User: The target is a bacterial zeta toxin domain-containing protein.

Target sequence: MPQLNIIVGGNGSGKTTFYYRYLSQYNLPFLNADEYAKKAWPDAPEKHSYEAAKEVEKLRQQLLASHQSFCFETVFSHPSKVDFIADAKARNFNINLYVIHIDSSPETNIARVNNRIHQGGHSVPEQKISERIPRMLNHVKLAIPLCDTISFYDNTDEKETHKCVAILQGNQIKTFRDVPQWVKSIIGEQK

Starting binder: MIKFNKNMTKEERKKIAEEVLEELEKNGLDVDKDFVEFAVEQLAASPEDKDQALGLVLKVYDPEDTKIFKALDVIYEYVKKLQ

Structure prediction before any mutation:
């Protein structure tokens, strides 16, 4: 049964660090658009971000169709990613979801993103940026019945990075002390 | 016919987004209205630079899916004809 490992969380949540620290040892293809752009367009990777994302999606579809195990990361803020998991499950993949989150105020996230977008000569509505994190968390909740294992990592504390706080596997729920509210909102209160 | 450029009004951009939604339906592509409105808005701001406009759509919506990339290309080709 091929393995599909998906690392999800907002930008800057620690997804790529999580991959290299915990998953890279399995030597599965890791699909990352930024790394693809650097290899394909080494002189100007930032000018090809749309094309790099398209090529990585094409590679994801090729691996899915050929029943090969792979890993990728995503913000998971678009519903098509839940559809992708459903398709992989229908194709008999074993699906492992790794949820990485930094629990911060919505105002802090808006301020950080606004500075970057305004520097590019464009103005993006603050509501669309702030909505990505709630959407991501909602999609994790929708993905629960589709995944074989879901692991939850709180990366808020700089002194204890990637703290595993819960694991869902089949019908079993394992929680560890001090389960944060963002996890409780997804899996429900545990006794 | 509305001329597609950065000087369009908000109402003109919304009308184009509705026309694009109809075009996407003809192509069998079912995507959110908010997504289409945002993509049209970014393309209007940079009508000659597909990667800049659509790169911002990627940063906001995370639409790394074959169906969504097809939709973005349909949106781009539609608005390009209006220039």

All structures here are computer-generated, and the effects on binding are predicted from them, not measured.

What does p.Gly55Leu + p.Leu58Val + p.Phe69Gln do to the binder?

Model: Predicted binding is greatly reduced, so the starting binder remains the reference. There, Phe69 lies against target Tyr50, Ala53, Lys54 and Glu57, Leu58 also meets Tyr50, and Gly55 grazes target Ser49. The mutant cannot be placed reliably. Lost hydrophobic packing or crowding at position 55 could be responsible.

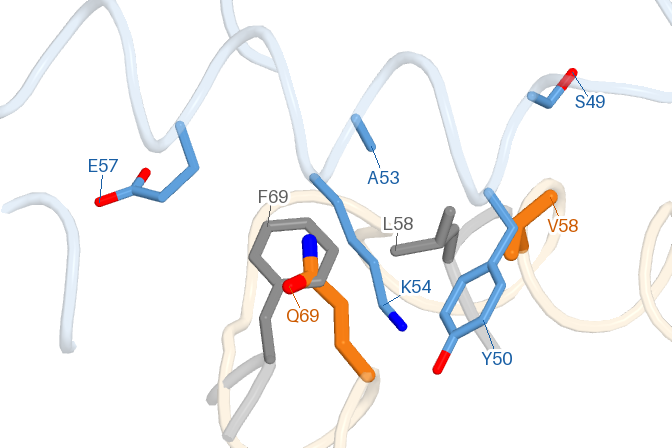
Binder p.Phe69Gln and p.Leu58Val near target Tyr50, Ala53 and Lys54, with old side chains gray, new ones orange and target residues blue. Here and below, any dashes link polar atoms that lie close in one sampled model; the discussion ignores those that don't recur across predictions.

User: What about p.Asp51Glu + p.Gln52Ser + p.Pro63Thr?

Model: Predicted binding is greatly improved, and this mutant becomes the reference. In binder helix 3, Asp51 hydrogen-bonds to the backbone of target Tyr50. The longer Glu51 reaches the backbone of target Ser49, Tyr50 and Glu51 and rests against Lys47 and His48, which plausibly outweighs having two glutamates close together. Binder Ser52 gives up glutamine's contact with target His122, while Thr63, like proline, meets target His78. No mutation can be credited alone.

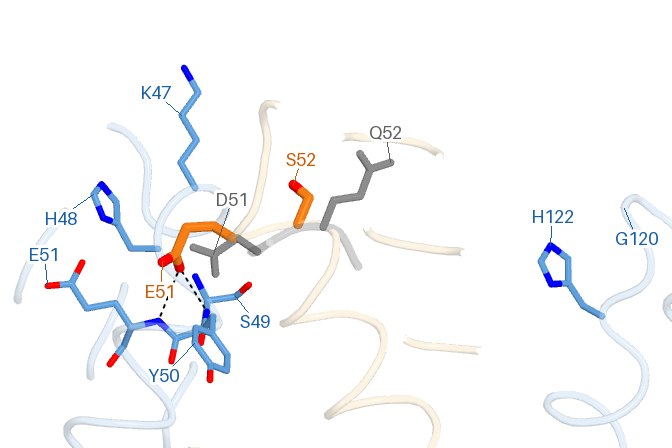
Binder p.Asp51Glu and p.Gln52Ser with target Lys47 through Glu51 and His122.

User: How does p.Tyr61Phe + p.Phe69Lys compare?

Model: It sharply reduces predicted binding. In the reference, binder Tyr61 leans on target Lys128, and Phe69 in helix 4 covers the target helix bearing Tyr50. No dependable arrangement emerges for the mutant, but replacing that ring with a positive charge beside target Lys54 is a likely problem.

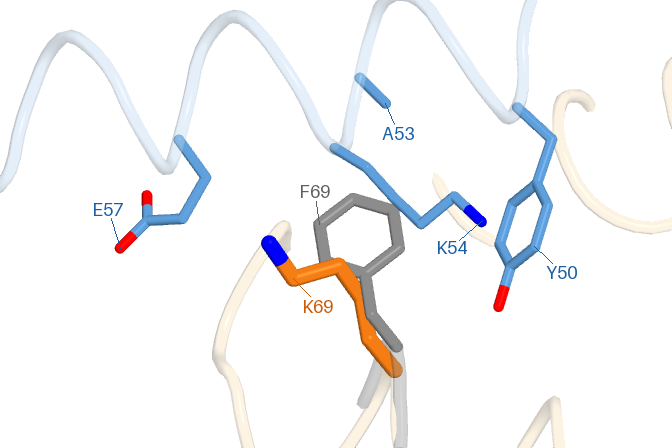
Binder p.Phe69Lys with target Tyr50, Ala53, Lys54 and Glu57.

User: And p.Tyr61Phe + p.Thr63Ser + p.Leu72Val?

Model: Predicted binding is reduced. The smaller side chains keep their respective target partners, Lys128, His78 and Tyr50, so those contacts do not explain it. Elsewhere some contacts form, while binder Glu51 loses a hydrogen bond to target Ser49 and binder Asp62 stops packing against target Ser77.

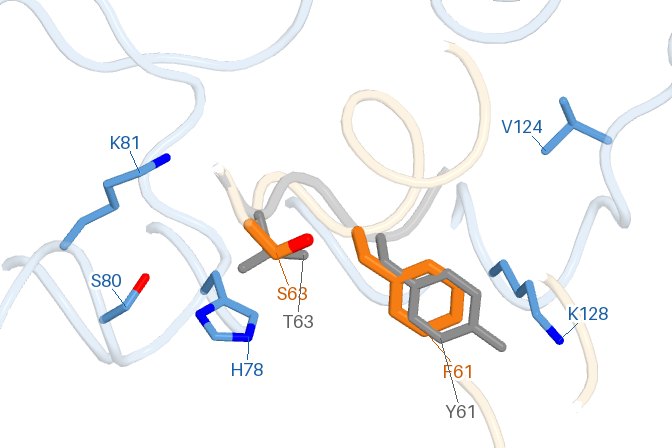
Binder p.Tyr61Phe and p.Thr63Ser near target His78 and Lys128.

User: What happens with p.Gln42Arg + p.Asp62Ser + p.Thr66Lys?

Model: There is a large reduction in predicted binding. Asp62, in a binder loop, hydrogen-bonds to target Phe76 and Ser77 and forms a salt bridge with Lys81. The neutral serine loses these, staying against target Val75 and bonding to Arg132. Binder Lys66 loses threonine's hydrogen bonds to target Glu57 despite its complementary charge, and binder Arg42 loses a marginal contact with target His122. Dismantling this polar network probably accounts for the drop.

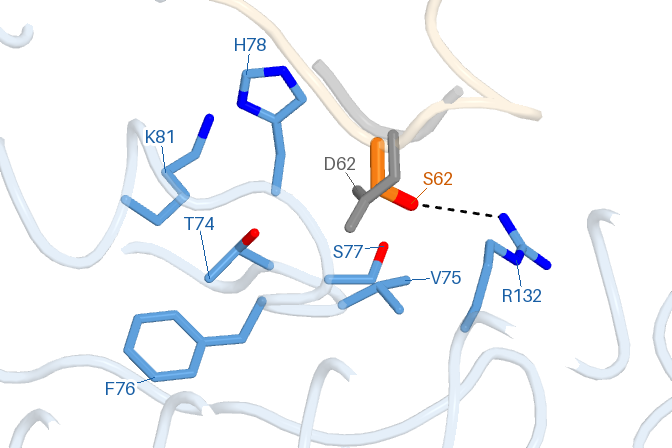
Binder p.Asp62Ser with target Val75, Phe76, Ser77, Lys81 and Arg132.

User: What does p.Glu51Phe + p.Leu58Met do?

Model: This pair reduces predicted binding. Binder Phe51 sits against target Tyr50 and Glu51, but its ring cannot accept the backbone hydrogen bonds that glutamate does. Binder Met58 keeps leucine's contact with target Tyr50 and adds Ala53, while binder Asp62 loses its salt bridge to target Lys81. The new packing apparently cannot replace the polar contacts.

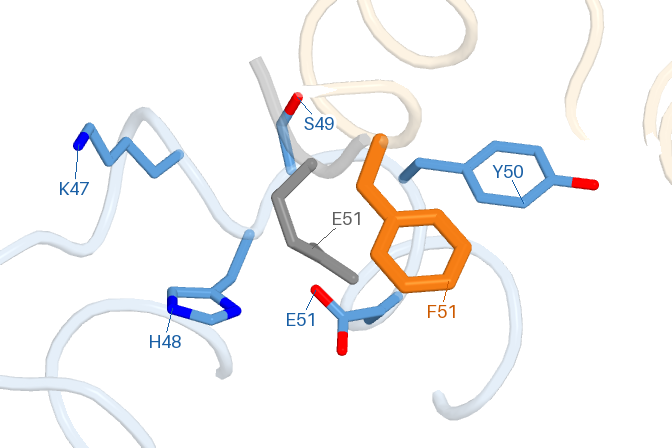
Binder p.Glu51Phe with target Lys47 through Glu51.

User: How about p.Glu51Lys + p.Asp73Glu?

Model: Predicted binding is strongly reduced. Lysine might seem a good match for target Glu51, yet it keeps only the packing against Tyr50, probably because it cannot accept hydrogen bonds from the backbone. In binder helix 4, Asp73 hydrogen-bonds to target Tyr50 and pairs with Lys54. The longer Glu73 has the same charge but merely brushes Tyr50.

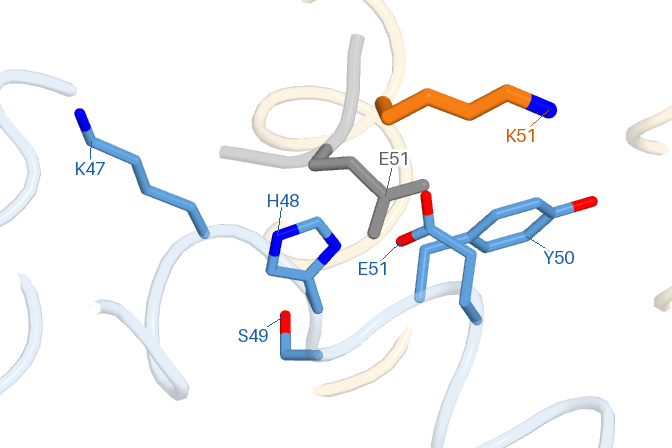
Binder p.Glu51Lys with target Lys47 through Glu51.

User: And p.Leu58Glu + p.Phe69Val?

Model: Predicted binding is much reduced. Both original side chains press against target Tyr50, and the mutant has no reliable placement. A charge at binder position 58 and a small branched residue at 69 would probably cover this nonpolar surface poorly.

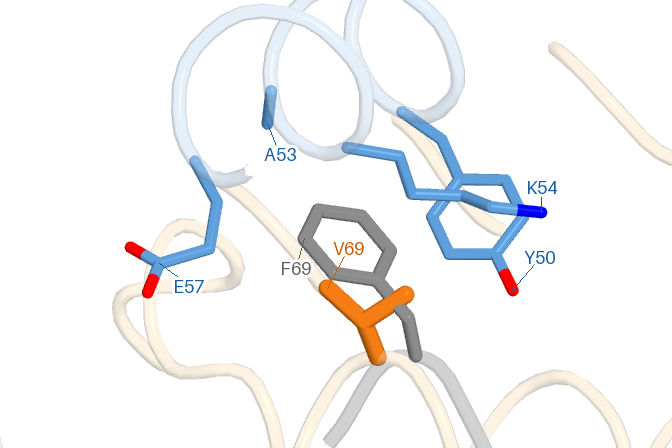
Binder p.Phe69Val with target Tyr50, Ala53, Lys54 and Glu57.

User: What comes of p.Glu51Lys + p.Gly55Ala + p.Phe69Lys?

Model: Together they greatly reduce predicted binding. The binder gives up both the carboxylate and the ring that engage the target around Tyr50, and gains a methyl where glycine skims target Ser49 and Tyr50. The modelled complex is too uncertain to show new contacts.

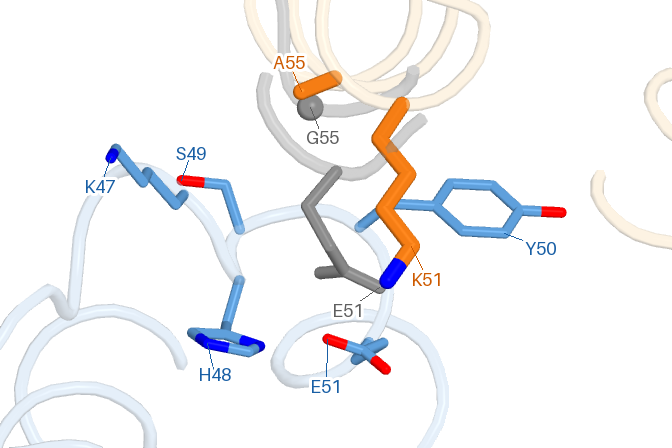
Binder p.Glu51Lys and p.Gly55Ala with target Lys47 through Glu51.

User: What about p.Glu51Lys + p.Leu58Lys + p.Glu64Lys?

Model: Predicted binding is heavily reduced. In the reference, binder Glu51 and Leu58 meet target Tyr50, and the backbone of binder Glu64 bonds to target Arg60. The mutant finds no convincing position, perhaps partly because it brings positive charge toward target Lys47, Lys54 and Arg60.

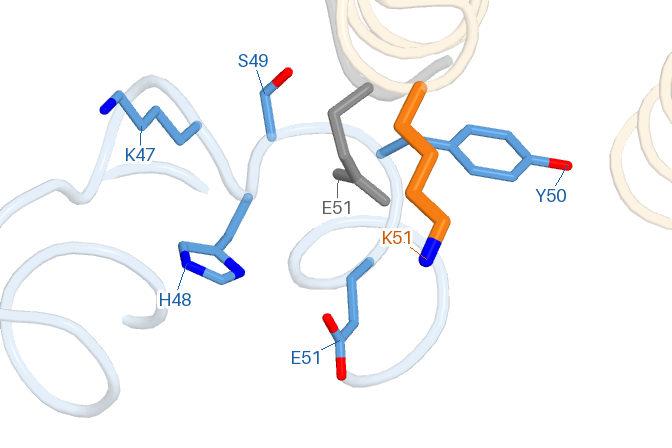
Binder p.Glu51Lys, laid onto the reference pose, with target Lys47 through Glu51.

User: How does p.Glu51Lys + p.Asp65Trp fare?

Model: Its predicted binding is greatly reduced. Binder Asp65 only grazes target Glu57 and Ser80, whereas tryptophan rests against Ser80 and Phe84. However, binder Lys51 again loses glutamate's hydrogen bonds, and binder Lys50 stops packing against target Tyr50. These losses seem to outweigh any gain from the large ring.

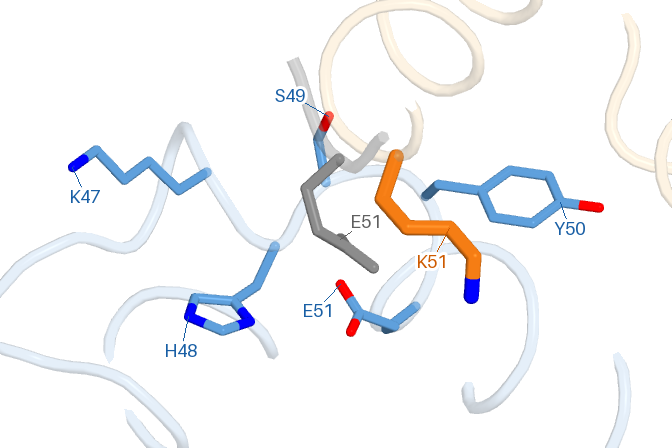
Binder p.Glu51Lys beside target Lys47 through Glu51.

User: And p.Glu41Arg + p.Lys50Gln + p.Leu54Tyr?

Model: The result is a large reduction in predicted binding. In binder helix 2, Arg41 gains a hydrogen bond to target Ser123, where glutamate has no lasting partner. Binder Tyr54 keeps leucine's contact with target Tyr50, but Gln50 hardly reaches that ring, unlike lysine. Binder Glu51 and Phe69 also lose backbone hydrogen bonds, suggesting a disturbed fit around target Tyr50.

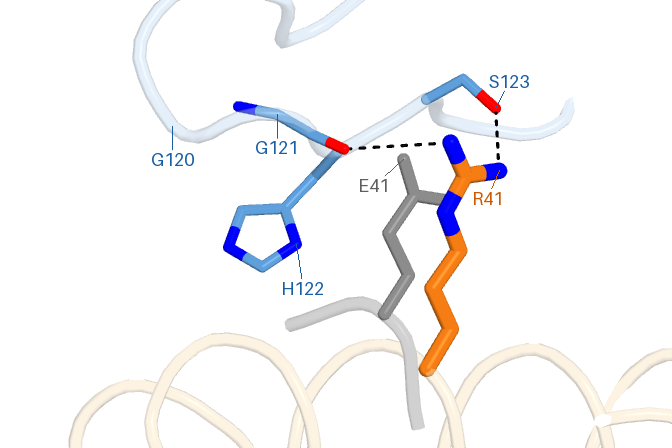
Binder p.Glu41Arg with target Gly120 through Ser123.

User: What does p.Phe38Met + p.Glu51Lys + p.Leu72Val do?

Model: It strongly reduces predicted binding. Binder residue 38 shifts from target Pro125 to Lys128, and Val72 still meets target Tyr50. Binder Lys51 loses the hydrogen bonds, while Lys50 and Leu54 no longer pack against that tyrosine. New hydrogen bonds to target His122 and Glu46 apparently do not compensate.

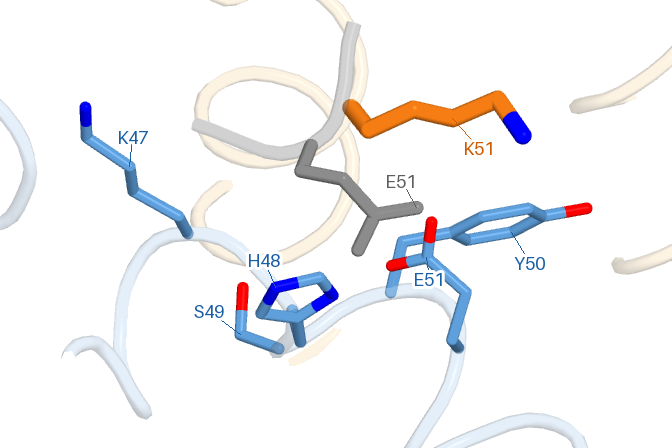
Binder p.Glu51Lys near target Lys47 through Glu51.

User: What happens with p.Tyr61Thr + p.Ile68Thr?

Model: Predicted binding is improved, making this mutant the reference. Binder Thr61 trades tyrosine's packing against target Lys128 for a light touch on His78, and binder residue 68 has no consistent target contact before or after. The contacts do not explain the gain, and either mutation could contribute.

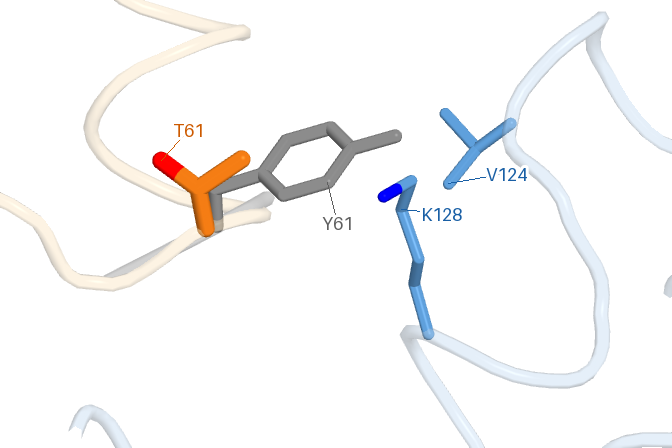
Binder p.Tyr61Thr with target Val124 and Lys128.

User: How about p.Glu51Thr + p.Glu64Gln + p.Asp73Tyr?

Model: Against the new reference, predicted binding is greatly reduced. The mutant's position is uncertain, but threonine is probably too short to reproduce binder Glu51's bonds, and tyrosine cannot form Asp73's salt bridge to target Lys54. Binder Glu64 bonds to target Arg60 through its backbone, which glutamine could in principle do too.

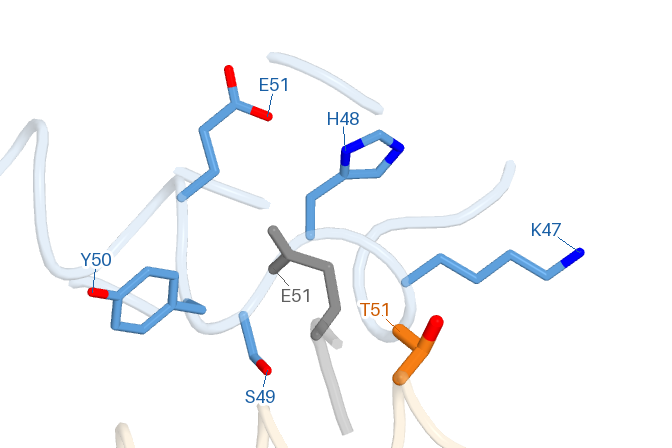
Binder p.Glu51Thr, laid onto the reference pose, with target Lys47 through Glu51.

User: And p.Glu51Lys + p.Phe69Lys?

Model: Predicted binding is sharply reduced. No trustworthy complex emerges, but the lysines presumably replace neither binder Glu51's hydrogen bonds to the target backbone nor Phe69's broad contact with the target helix.

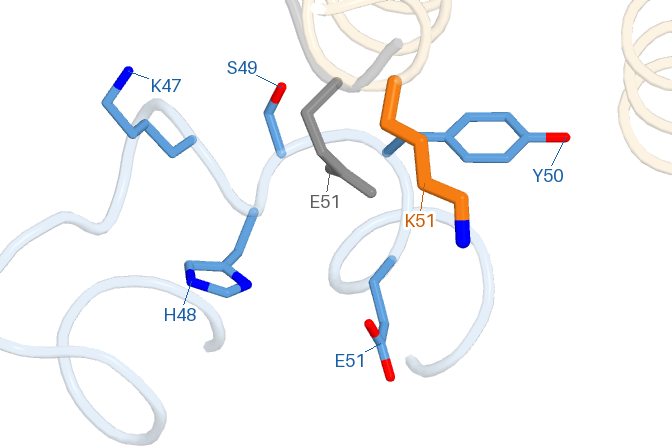
Binder p.Glu51Lys alongside target Lys47 through Glu51.

User: Which design is best overall?

Model: The one carrying p.Asp51Glu + p.Gln52Ser + p.Tyr61Thr + p.Pro63Thr + p.Ile68Thr. Its predicted binding is greatly improved over the start, and its interface is modelled with confidence.

Final binder: MIKFNKNMTKEERKKIAEEVLEELEKNGLDVDKDFVEFAVEQLAASPEDKESALGLVLKVTDTEDTKTFKALDVIYEYVKKLQ

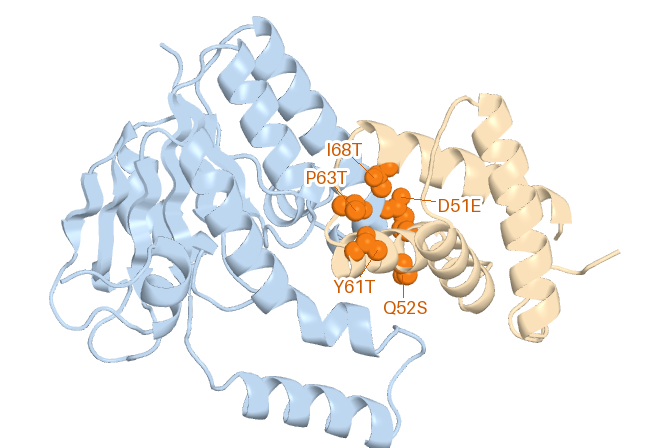
The final complex, with the target pale blue, the binder pale orange and side chains that differ from the start as orange spheres.

User: What does this target want from a binder?

Model: The predictions favor a binder that surrounds target Tyr50, with an aromatic ring at binder position 69, leucines at 54, 58 and 72, and Lys50 alongside. They also favor well-placed carboxylates on the binder: Glu51 for the target backbone from Ser49 to Glu51, Asp62 for target Phe76, Ser77 and Lys81, and Asp73 for target Tyr50 and Lys54. Binder Thr66 adds hydrogen bonds to target Glu57, while positions 52, 61, 63 and 68 accept small polar residues.

Because the mutations come in groups, individual roles are inferred. Still, the predictions argue against lysine, phenylalanine or threonine at binder position 51, against losing the ring at 69, and against trading these central contacts for new ones at the edge of the interface.